The binder, a nanobody, covered a patch made mostly of loops on a bacterial xylose isomerase-like TIM barrel domain-containing protein. Short stretches of helix and strand completed this surface, which mixed aromatic rings with acidic and small polar side chains.

Target sequence: MKIGCCTWIFGGEPLAVTATRVKRAGLDGVELFGDVSLDPKVVLSLLGDHGLAVFSLTPGDADISHPDAAVRDQALDYYRRLVDFAAALGGPLISCHGQVTRIAPIASQAEEDAHLIASTRAICDMAAAQGQNVVFEILNRYETHQIRTVAEGLVLLDQVGAENLKLLPDAYHMNIEERDPAAALRRAGNKLGLYHAADSNREGIGDGHIDFPAQFAALRDIGYDGPVIMETNAPGPNPFSTDKGAGVPAIIEAQLKKSADWLRTQRL

Starting nanobody sequence: QLQLVESGGGLVQAGGSMRLSCAASRNIFIGEMGWHRQAPGKQRELVAKIQSGIPDYADSVKGRFTISRDNTKNTVYLQMNSLKVEDTAVYYCAARLSSRTFEYWGQGTQVTVSS

Folding the sequences together gives this model.
Amino acid sequence: MKIGCCTWIFGGEPLAVTATRVKRAGLDGVELFGDVSLDPKVVLSLLGDHGLAVFSLTPGDADISHPDAAVRDQALDYYRRLVDFAAALGGPLISCHGQVTRIAPIASQAEEDAHLIASTRAICDMAAAQGQNVVFEILNRYETHQIRTVAEGLVLLDQVGAENLKLLPDAYHMNIEERDPAAALRRAGNKLGLYHAADSNREGIGDGHIDFPAQFAALRDIGYDGPVIMETNAPGPNPFSTDKGAGVPAIIEAQLKKSADWLRTQRL
Amino acid sequence: QLQLVESGGGLVQAGGSMRLSCAASRNIFIGEMGWHRQAPGKQRELVAKIQSGIPDYADSVKGRFTISRDNTKNTVYLQMNSLKVEDTAVYYCAARLSSRTFEYWGQGTQVTVSS
């Protein structure tokens, strides 16, 4: 089993410091934040010196479904650069999703869903031109108004129709949106491209009440052999709005180590 | 690390104009950039921000201040017109790569509006 984490969870620390923490926690790699201004050769050298792989990319706040065409054009320009950045990193998975923090449409749900489909197709075409794969992250009602269940994700896959597009379910988000997260993972089947993990309180595995044994049984049943990406947060207010203090990176590192120890007991 | 360097502050008479600039050390593309200010004895407050070409202004400056961004120069500007004594503050540039990430700050530039 390959185990990684999102790098953005460490806040503003330099990548070298993050890499040291990730390695010390016993992880195999990262989902790297898609800062396309970075030199990918420098990033690869730094992560490689710590023995860390790049499994996937977290996108920036690129609003691919905004009703204003100029906003969508800028978002697609960002994804073109993200695809080029990914290619230079050796082709990690490119993730995309509905706009985080927009929980209601600006125009109409139908219009913005049409934009989401068209933009996702464009991103998949850009990625396919370089032999790369895309995952669409399934979120929750408190973060987005678009694509909040595996069932909705499967409809999006059919509407987009790209061969290089799969789903990214997240245990934290599924705990909110799915009546049966393990059944949702089985329903995704071979359309599951990546898996994010955090417990019910967005902390490390075992710090909440998610039935991870049942979810990992489902992942085994569908033959999932990809990485498990941790996306945890320190206790306290929601991760998007409040600085929780200088001790946060150490708390995150401890969460990752505990989670990795548990994950190593699981067969995938 | 992202670094932000403000310029263009100084002394101006009430009713005058001034333009602040903030250069970022690298391109943040779709990231948010903006200006905050802190008057003596007051809390820091948002003045203006811009993301994806969409500006947002504090009510106290609407119609007088204009934020703009030149992505080819990694620079954000604050054009301040019809300045009032109440606009006297240290003005800080701020930037954020995404809503999930740490917010970066410049060192600040003093703007003083005299009557």

All structures and binding outcomes described here were computed, and none was measured. Residues are numbered sequentially along each chain, not by an antibody scheme.

At the start, the binder's CDR1 loop lay against target D35, V36, S37, Y78 and R81, and CDR2 met target V71. CDR3 covered target W8, F33 and F240 and hydrogen-bonded to target D61. Each trial made substitutions in the parent sequence, meaning the best binder up to that point, and was compared with it.

## Trial 1: T101L

T101L, in CDR3, was predicted to bind worse. The threonine had rested against target F33. Leucine is larger and lacks the hydroxyl, which might seem to suit an aromatic neighbor, but the variant could not be placed reliably on the target, so its contacts offered no explanation.

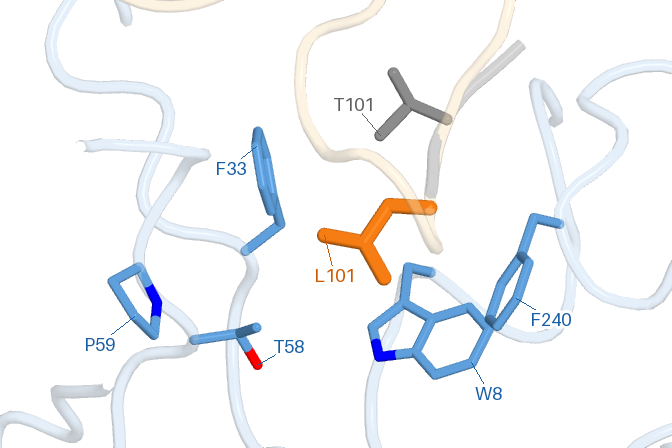
T101L near target W8, F33 and F240, with the old side chain in gray, the new one in orange and target residues in blue. In every panel, a dashed line is a polar contact in that particular model; the text goes by what most predictions agree on, which may be fewer bonds.

## Trial 2: R96Q+T101L

The CDR3 pair R96Q+T101L was strongly disfavored by the calculation. Binder R96 had made no steady target contact, binder T101 had touched target F33, and the variant's binding geometry was uncertain. The loss exceeded that from T101L alone, suggesting that the arginine mattered indirectly, perhaps through its charge or by shaping the loop.

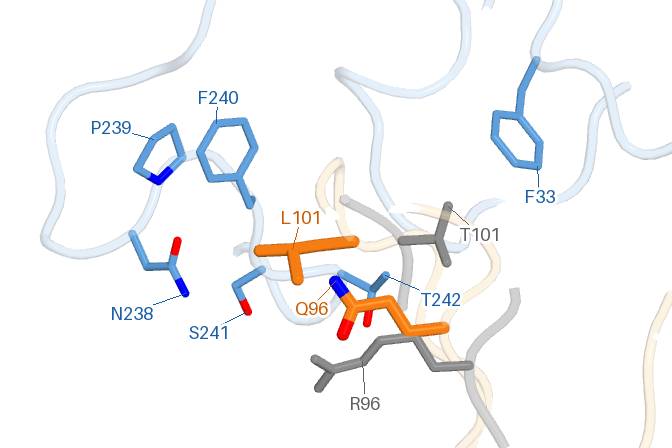
R96Q+T101L with target F33, F240, S241 and T242.

## Trial 3: Q51K+P55I

With Q51K+P55I in CDR2, the modelled interaction got much weaker. Binder Q51 had only grazed target D61, and binder P55 had no consistent partner. No dependable arrangement emerged for the variant. Losing proline's backbone restraint may have altered the loop, but that effect could not be separated from the added charge.

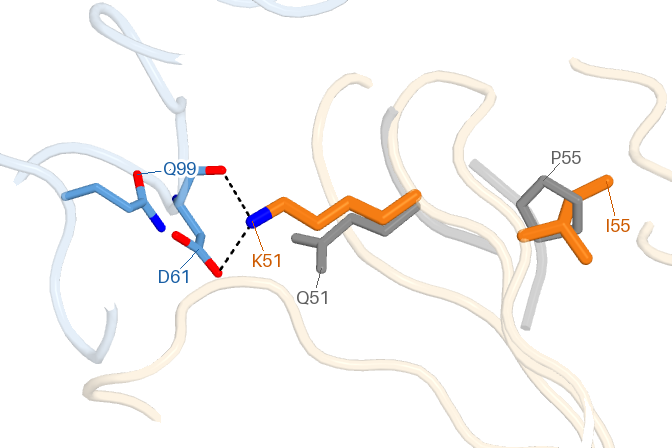
Q51K+P55I with target D61 and Q99.

## Trial 4: F29L+F102N

F29L+F102N was predicted to be highly damaging. In CDR1, F29 had nestled against target V36, S37 and R81, while F102 in CDR3 had covered target G11 and G12. The new contacts could not be assigned with confidence. Removing both rings plausibly cost broad packing surfaces, although neither substitution was tested alone.

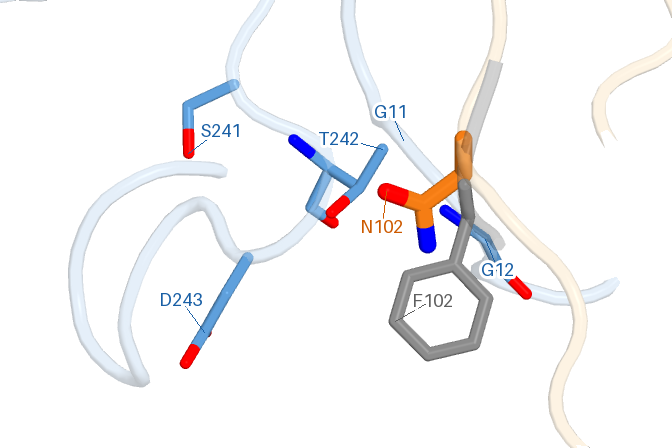
F102N with target G11, G12, T242 and D243.

## Trial 5: S99G

The calculation strongly disfavored S99G in CDR3. The serine had hydrogen-bonded to target D61 through both its backbone and its side chain, and the variant had no well-defined placement. Glycine removes the hydroxyl and makes the backbone more flexible, either of which could have loosened the hold on that aspartate.

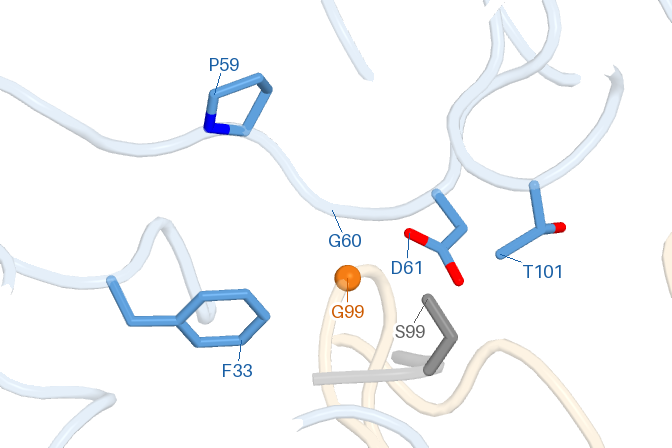
S99G, laid onto the earlier design's pose, with target F33, P59, G60 and D61.

## Trial 6: R100L

R100L, also in CDR3, was expected to hurt binding badly. The arginine had lain against target W8 and F240, whereas the leucine's position remained unresolved. Arginine's long chain and flat, cationic tip suit aromatic rings, and a shorter, purely hydrophobic group probably could not stand in for them.

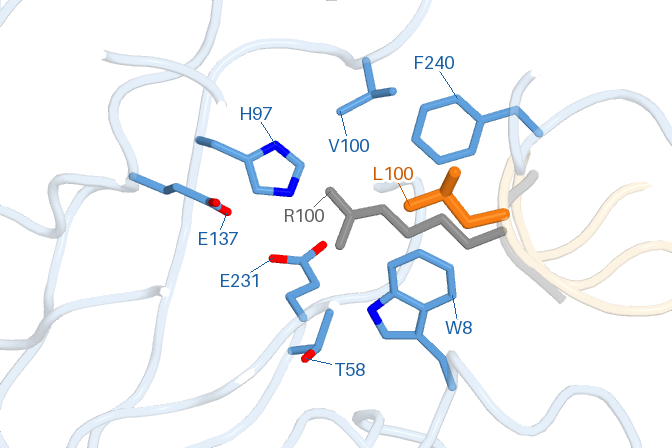
R100L, superimposed on the earlier design's pose, with target W8, H97 and F240.

## Trial 7: I28K

The CDR1 substitution I28K was predicted to bind far worse. The isoleucine had no lasting contact with the target, and the variant gave no trustworthy complex, so contacts did not explain the result. One possibility was that this hydrophobic side chain supported the loop that presented binder F29 and I30.

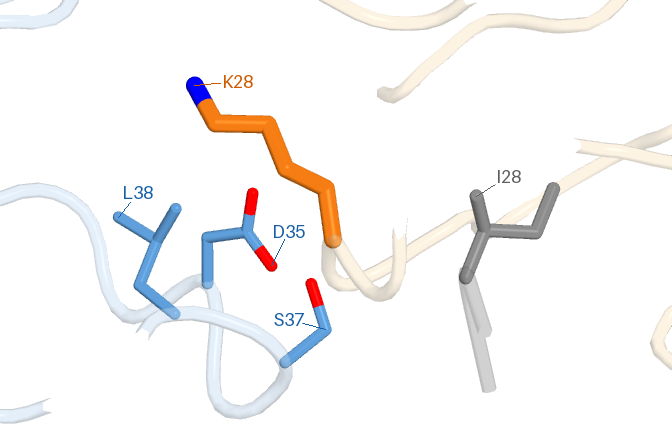
I28K, overlaid on the earlier design's pose, with target D35, S37 and L38.

## Trial 8: S98K

S98K made the modelled interaction much weaker, leaving the starting design as the parent sequence. This CDR3 serine had sat against target F33, and the lysine variant could not be positioned with confidence. Although target D61 offered an opposite charge nearby, the space may have been too tight for a long side chain.

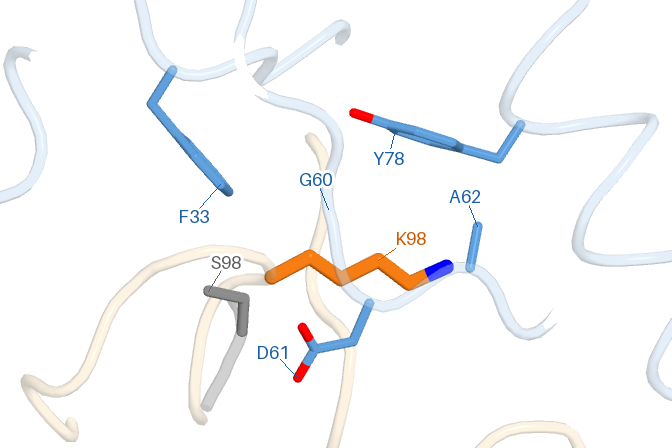
S98K, laid onto the earlier design's pose, with target F33, D61 and Y78.

## Trial 9: T101L+E103Y

T101L+E103Y, in CDR3, was favored by the calculation, and the variant became the parent sequence. Binder L101 kept the threonine's contact with target F33 and also reached target W8, putting a hydrophobic group against both rings. Binder F102 gained contact with target D243 and lost target G12.

Neither glutamate nor tyrosine at binder position 103 touched the target steadily. Yet T101L alone had been disfavored, so E103Y made the difference when leucine was present. Removing a negative charge near an acidic surface, or reshaping CDR3, might have been responsible.

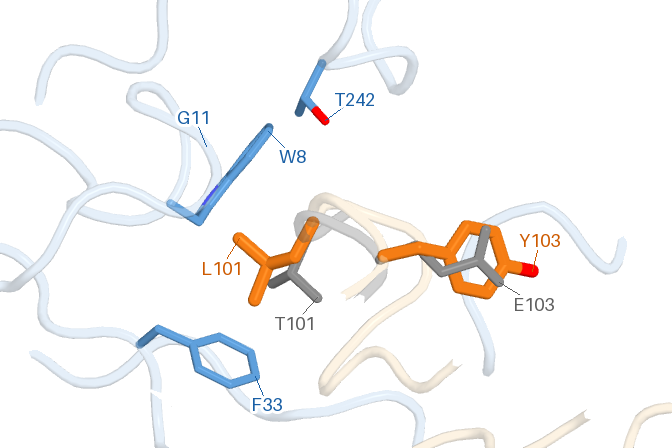
T101L+E103Y with target W8, G11, F33 and T242.

## Trial 10: L101K

L101K was expected to hurt binding. The lysine traded leucine's packing against target W8 and F33 for a hydrogen bond to the backbone of target G11. Elsewhere, binder S98 lost a hydrogen bond to target D61, and binder F102 lost contact with target T242. The new polar bond apparently did not repay these losses.

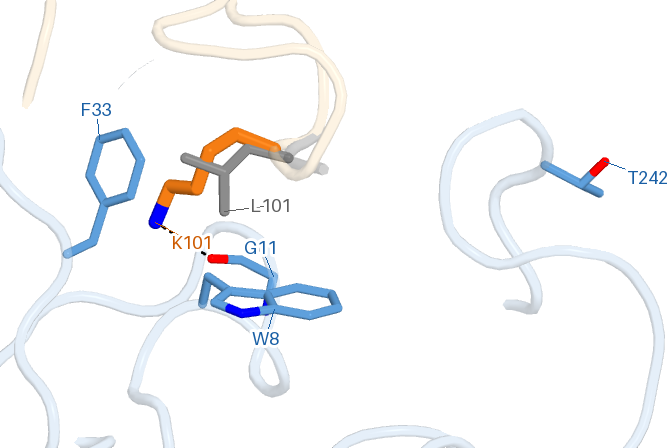
L101K with target W8, G11, F33 and T242.

## Trial 11: S98H

The modelled interaction weakened sharply with S98H. In the parent sequence, the serine had both touched target F33 and hydrogen-bonded to target D61, while the histidine variant had no reliable binding geometry. Together with S98K, this suggested that the position had room only for a small side chain.

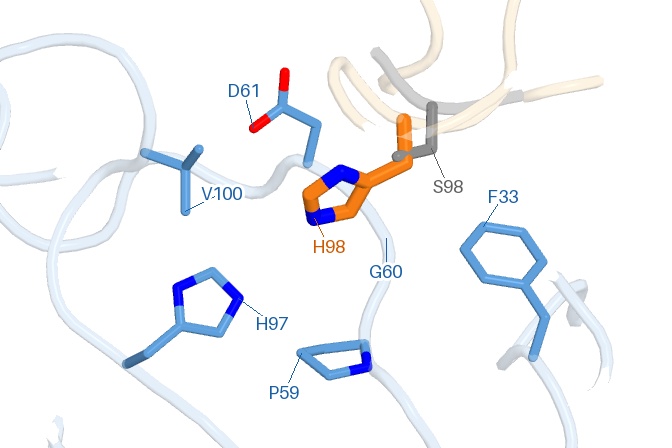
S98H with target F33, P59, G60 and D61.

## Trial 12: L97I+L101Y

L97I+L101Y, both in CDR3, was predicted to bind worse. Binder I97 retained contact with target F33 and added target D35, while binder Y101 met target W8 and F33 as leucine had. These contacts did not account for the decline. A poorer fit of either the branched isoleucine or the bulkier tyrosine was possible.

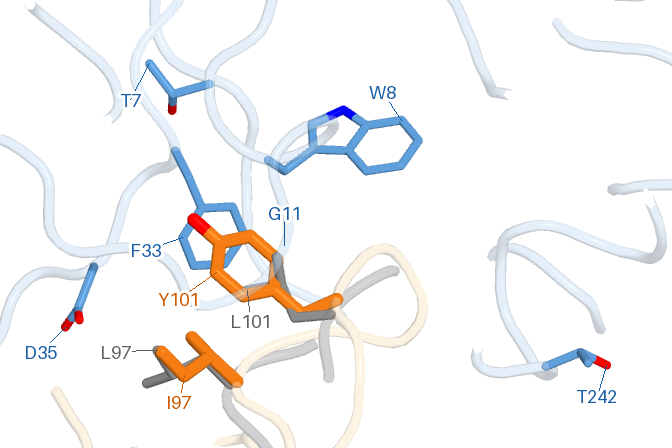
L97I+L101Y with target W8, G11, F33 and D35.

## Trial 13: F29N+L97I

F29N+L97I was heavily disfavored by the calculation. Asparagine at binder position 29 still touched target V36 but no longer reached target S37 or R81. Binder I97 again met target F33 and D35. The lost aromatic packing seemed the likelier cause, in keeping with trial 4, though no variant isolated it.

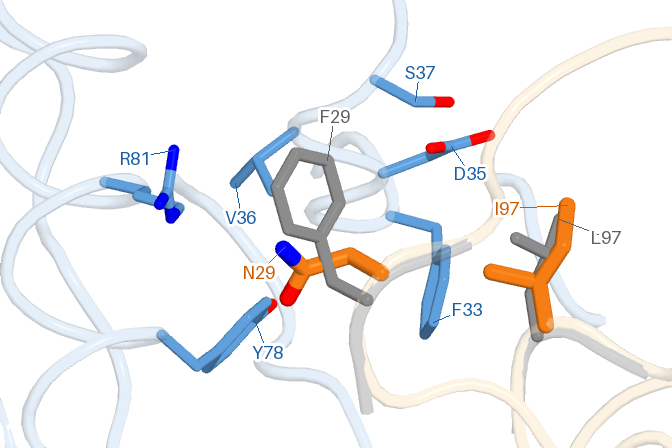
F29N+L97I with target F33, D35, V36, S37 and R81.

## Trial 14: L97W

L97W was predicted to be damaging. Tryptophan preserved leucine's contact with target F33 and extended to target D35, so no lost partner explained the outcome. Every variant with a replacement here had added that aspartate contact without a predicted benefit, perhaps because pressing nonpolar surface against a carboxylate gains little.

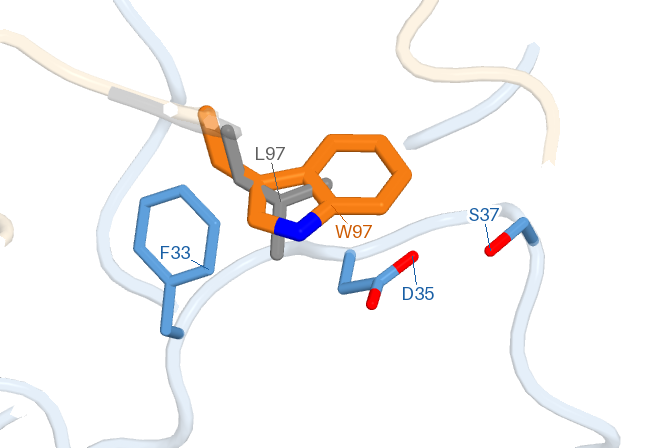
L97W with target F33, D35 and S37.

## Trial 15: S52D+R100K

The variant carrying S52D+R100K was predicted to bind much worse. In CDR2, S52 had only brushed target V71 and Q74. Binder R100 had lain against target W8 and F240 while hydrogen-bonding to target H97 and the backbone of target P59. The variant's placement was too uncertain to interpret. Lysine lacks arginine's flat array of hydrogen-bond donors, and aspartate brings negative charge toward an acidic surface, so either could have contributed.

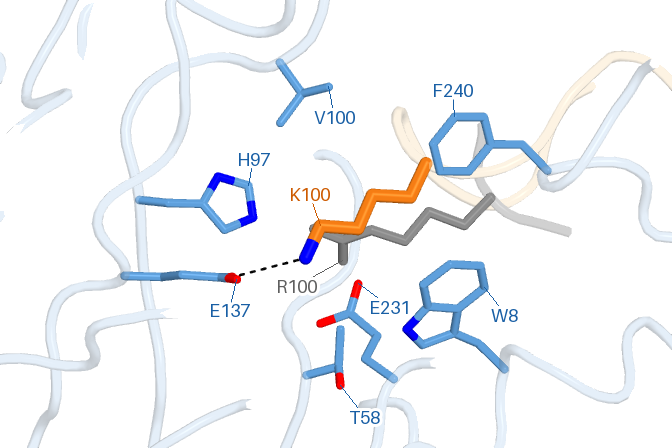
R100K with target W8, T58, H97 and F240.

## Trial 16: S52Q

S52Q was predicted to bind far better and was carried into the parent sequence. Where serine had made only glancing contact, glutamine settled against target V71 and Q74 and hydrogen-bonded to the backbone of target D63 and V71. Its longer, neutral side chain appeared to span a gap beside the target helix, with an amide able to both donate and accept hydrogen bonds.

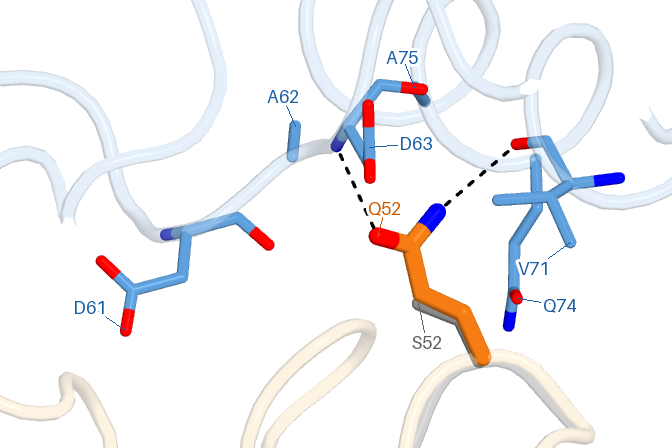
S52Q with target D63, V71 and Q74.

## Trial 17: S99H

With S99H, the modelled interaction got stronger, and the substitution was kept. Histidine preserved serine's backbone and side-chain hydrogen bonds to target D61. It added a bond from its backbone to target S241 and fitted against target D61, V100 and F240.

Nearby, binder R96 gained a hydrogen bond to target S241, and binder R100 gained contact with target T58 and a salt bridge to target D61. Unlike glycine, histidine could maintain the polar attachment while filling more space, which probably helped seat the loop.

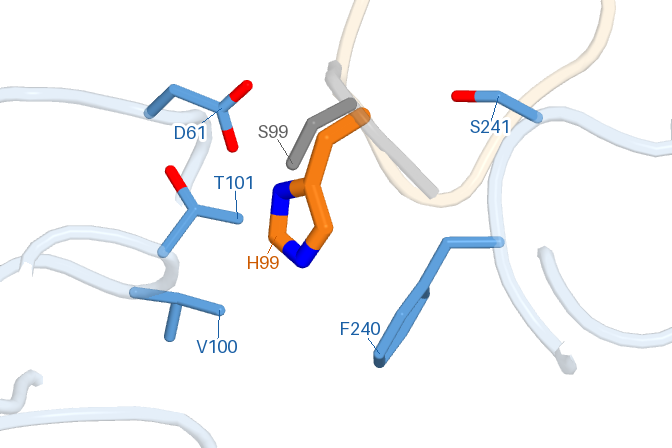
S99H with target D61, V100, F240 and S241.

## What the target wants from a binder

The best design combined S52Q+S99H+T101L+E103Y. It was predicted to bind far better than the starting nanobody, and its interface was modelled with confidence.

Final sequence: QLQLVESGGGLVQAGGSMRLSCAASRNIFIGEMGWHRQAPGKQRELVAKIQQGIPDYADSVKGRFTISRDNTKNTVYLQMNSLKVEDTAVYYCAARLSHRLFYYWGQGTQVTVSS

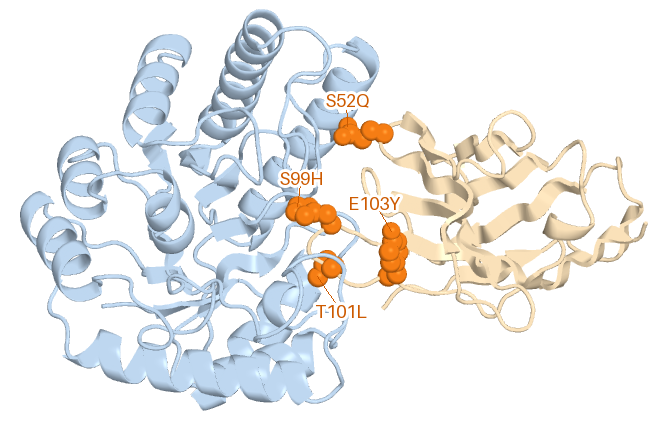
The whole final complex, with the target in pale blue, the binder in pale orange and side chains that differ from the start as orange spheres.

The predictions favored a CDR3 that combined hydrophobic packing on the target's aromatic rings with polar bonds to target D61. Leucines at binder positions 97 and 101 covered target F33, with L101 also reaching target W8, although L101 was favored only alongside binder Y103. Between them, the preferred residues were a small serine at 98, a hydrogen-bonding histidine at 99 and an arginine at 100 that engaged both the rings and the aspartate. Binder R96 and F102 held the target loop from S241 to D243.

In CDR2, the calculation strongly favored a long, neutral amide at position 52 that could reach the target backbone. In CDR1, it appeared to prefer an aromatic ring at 29 against target V36, S37 and R81. Binder R26 formed a salt bridge with target D35, and binder I30 and I54 supplied hydrophobic contacts, but these positions were never varied.

The predictions argued against bulky side chains at binder positions 97 and 98, glycine at 99, leucine at 100 and lysine at 101. Lysine at 100 and aspartate at 52 were disfavored as a pair. Residues with little or no target contact also called for care, since I28K and Q51K+P55I were both predicted to be highly damaging.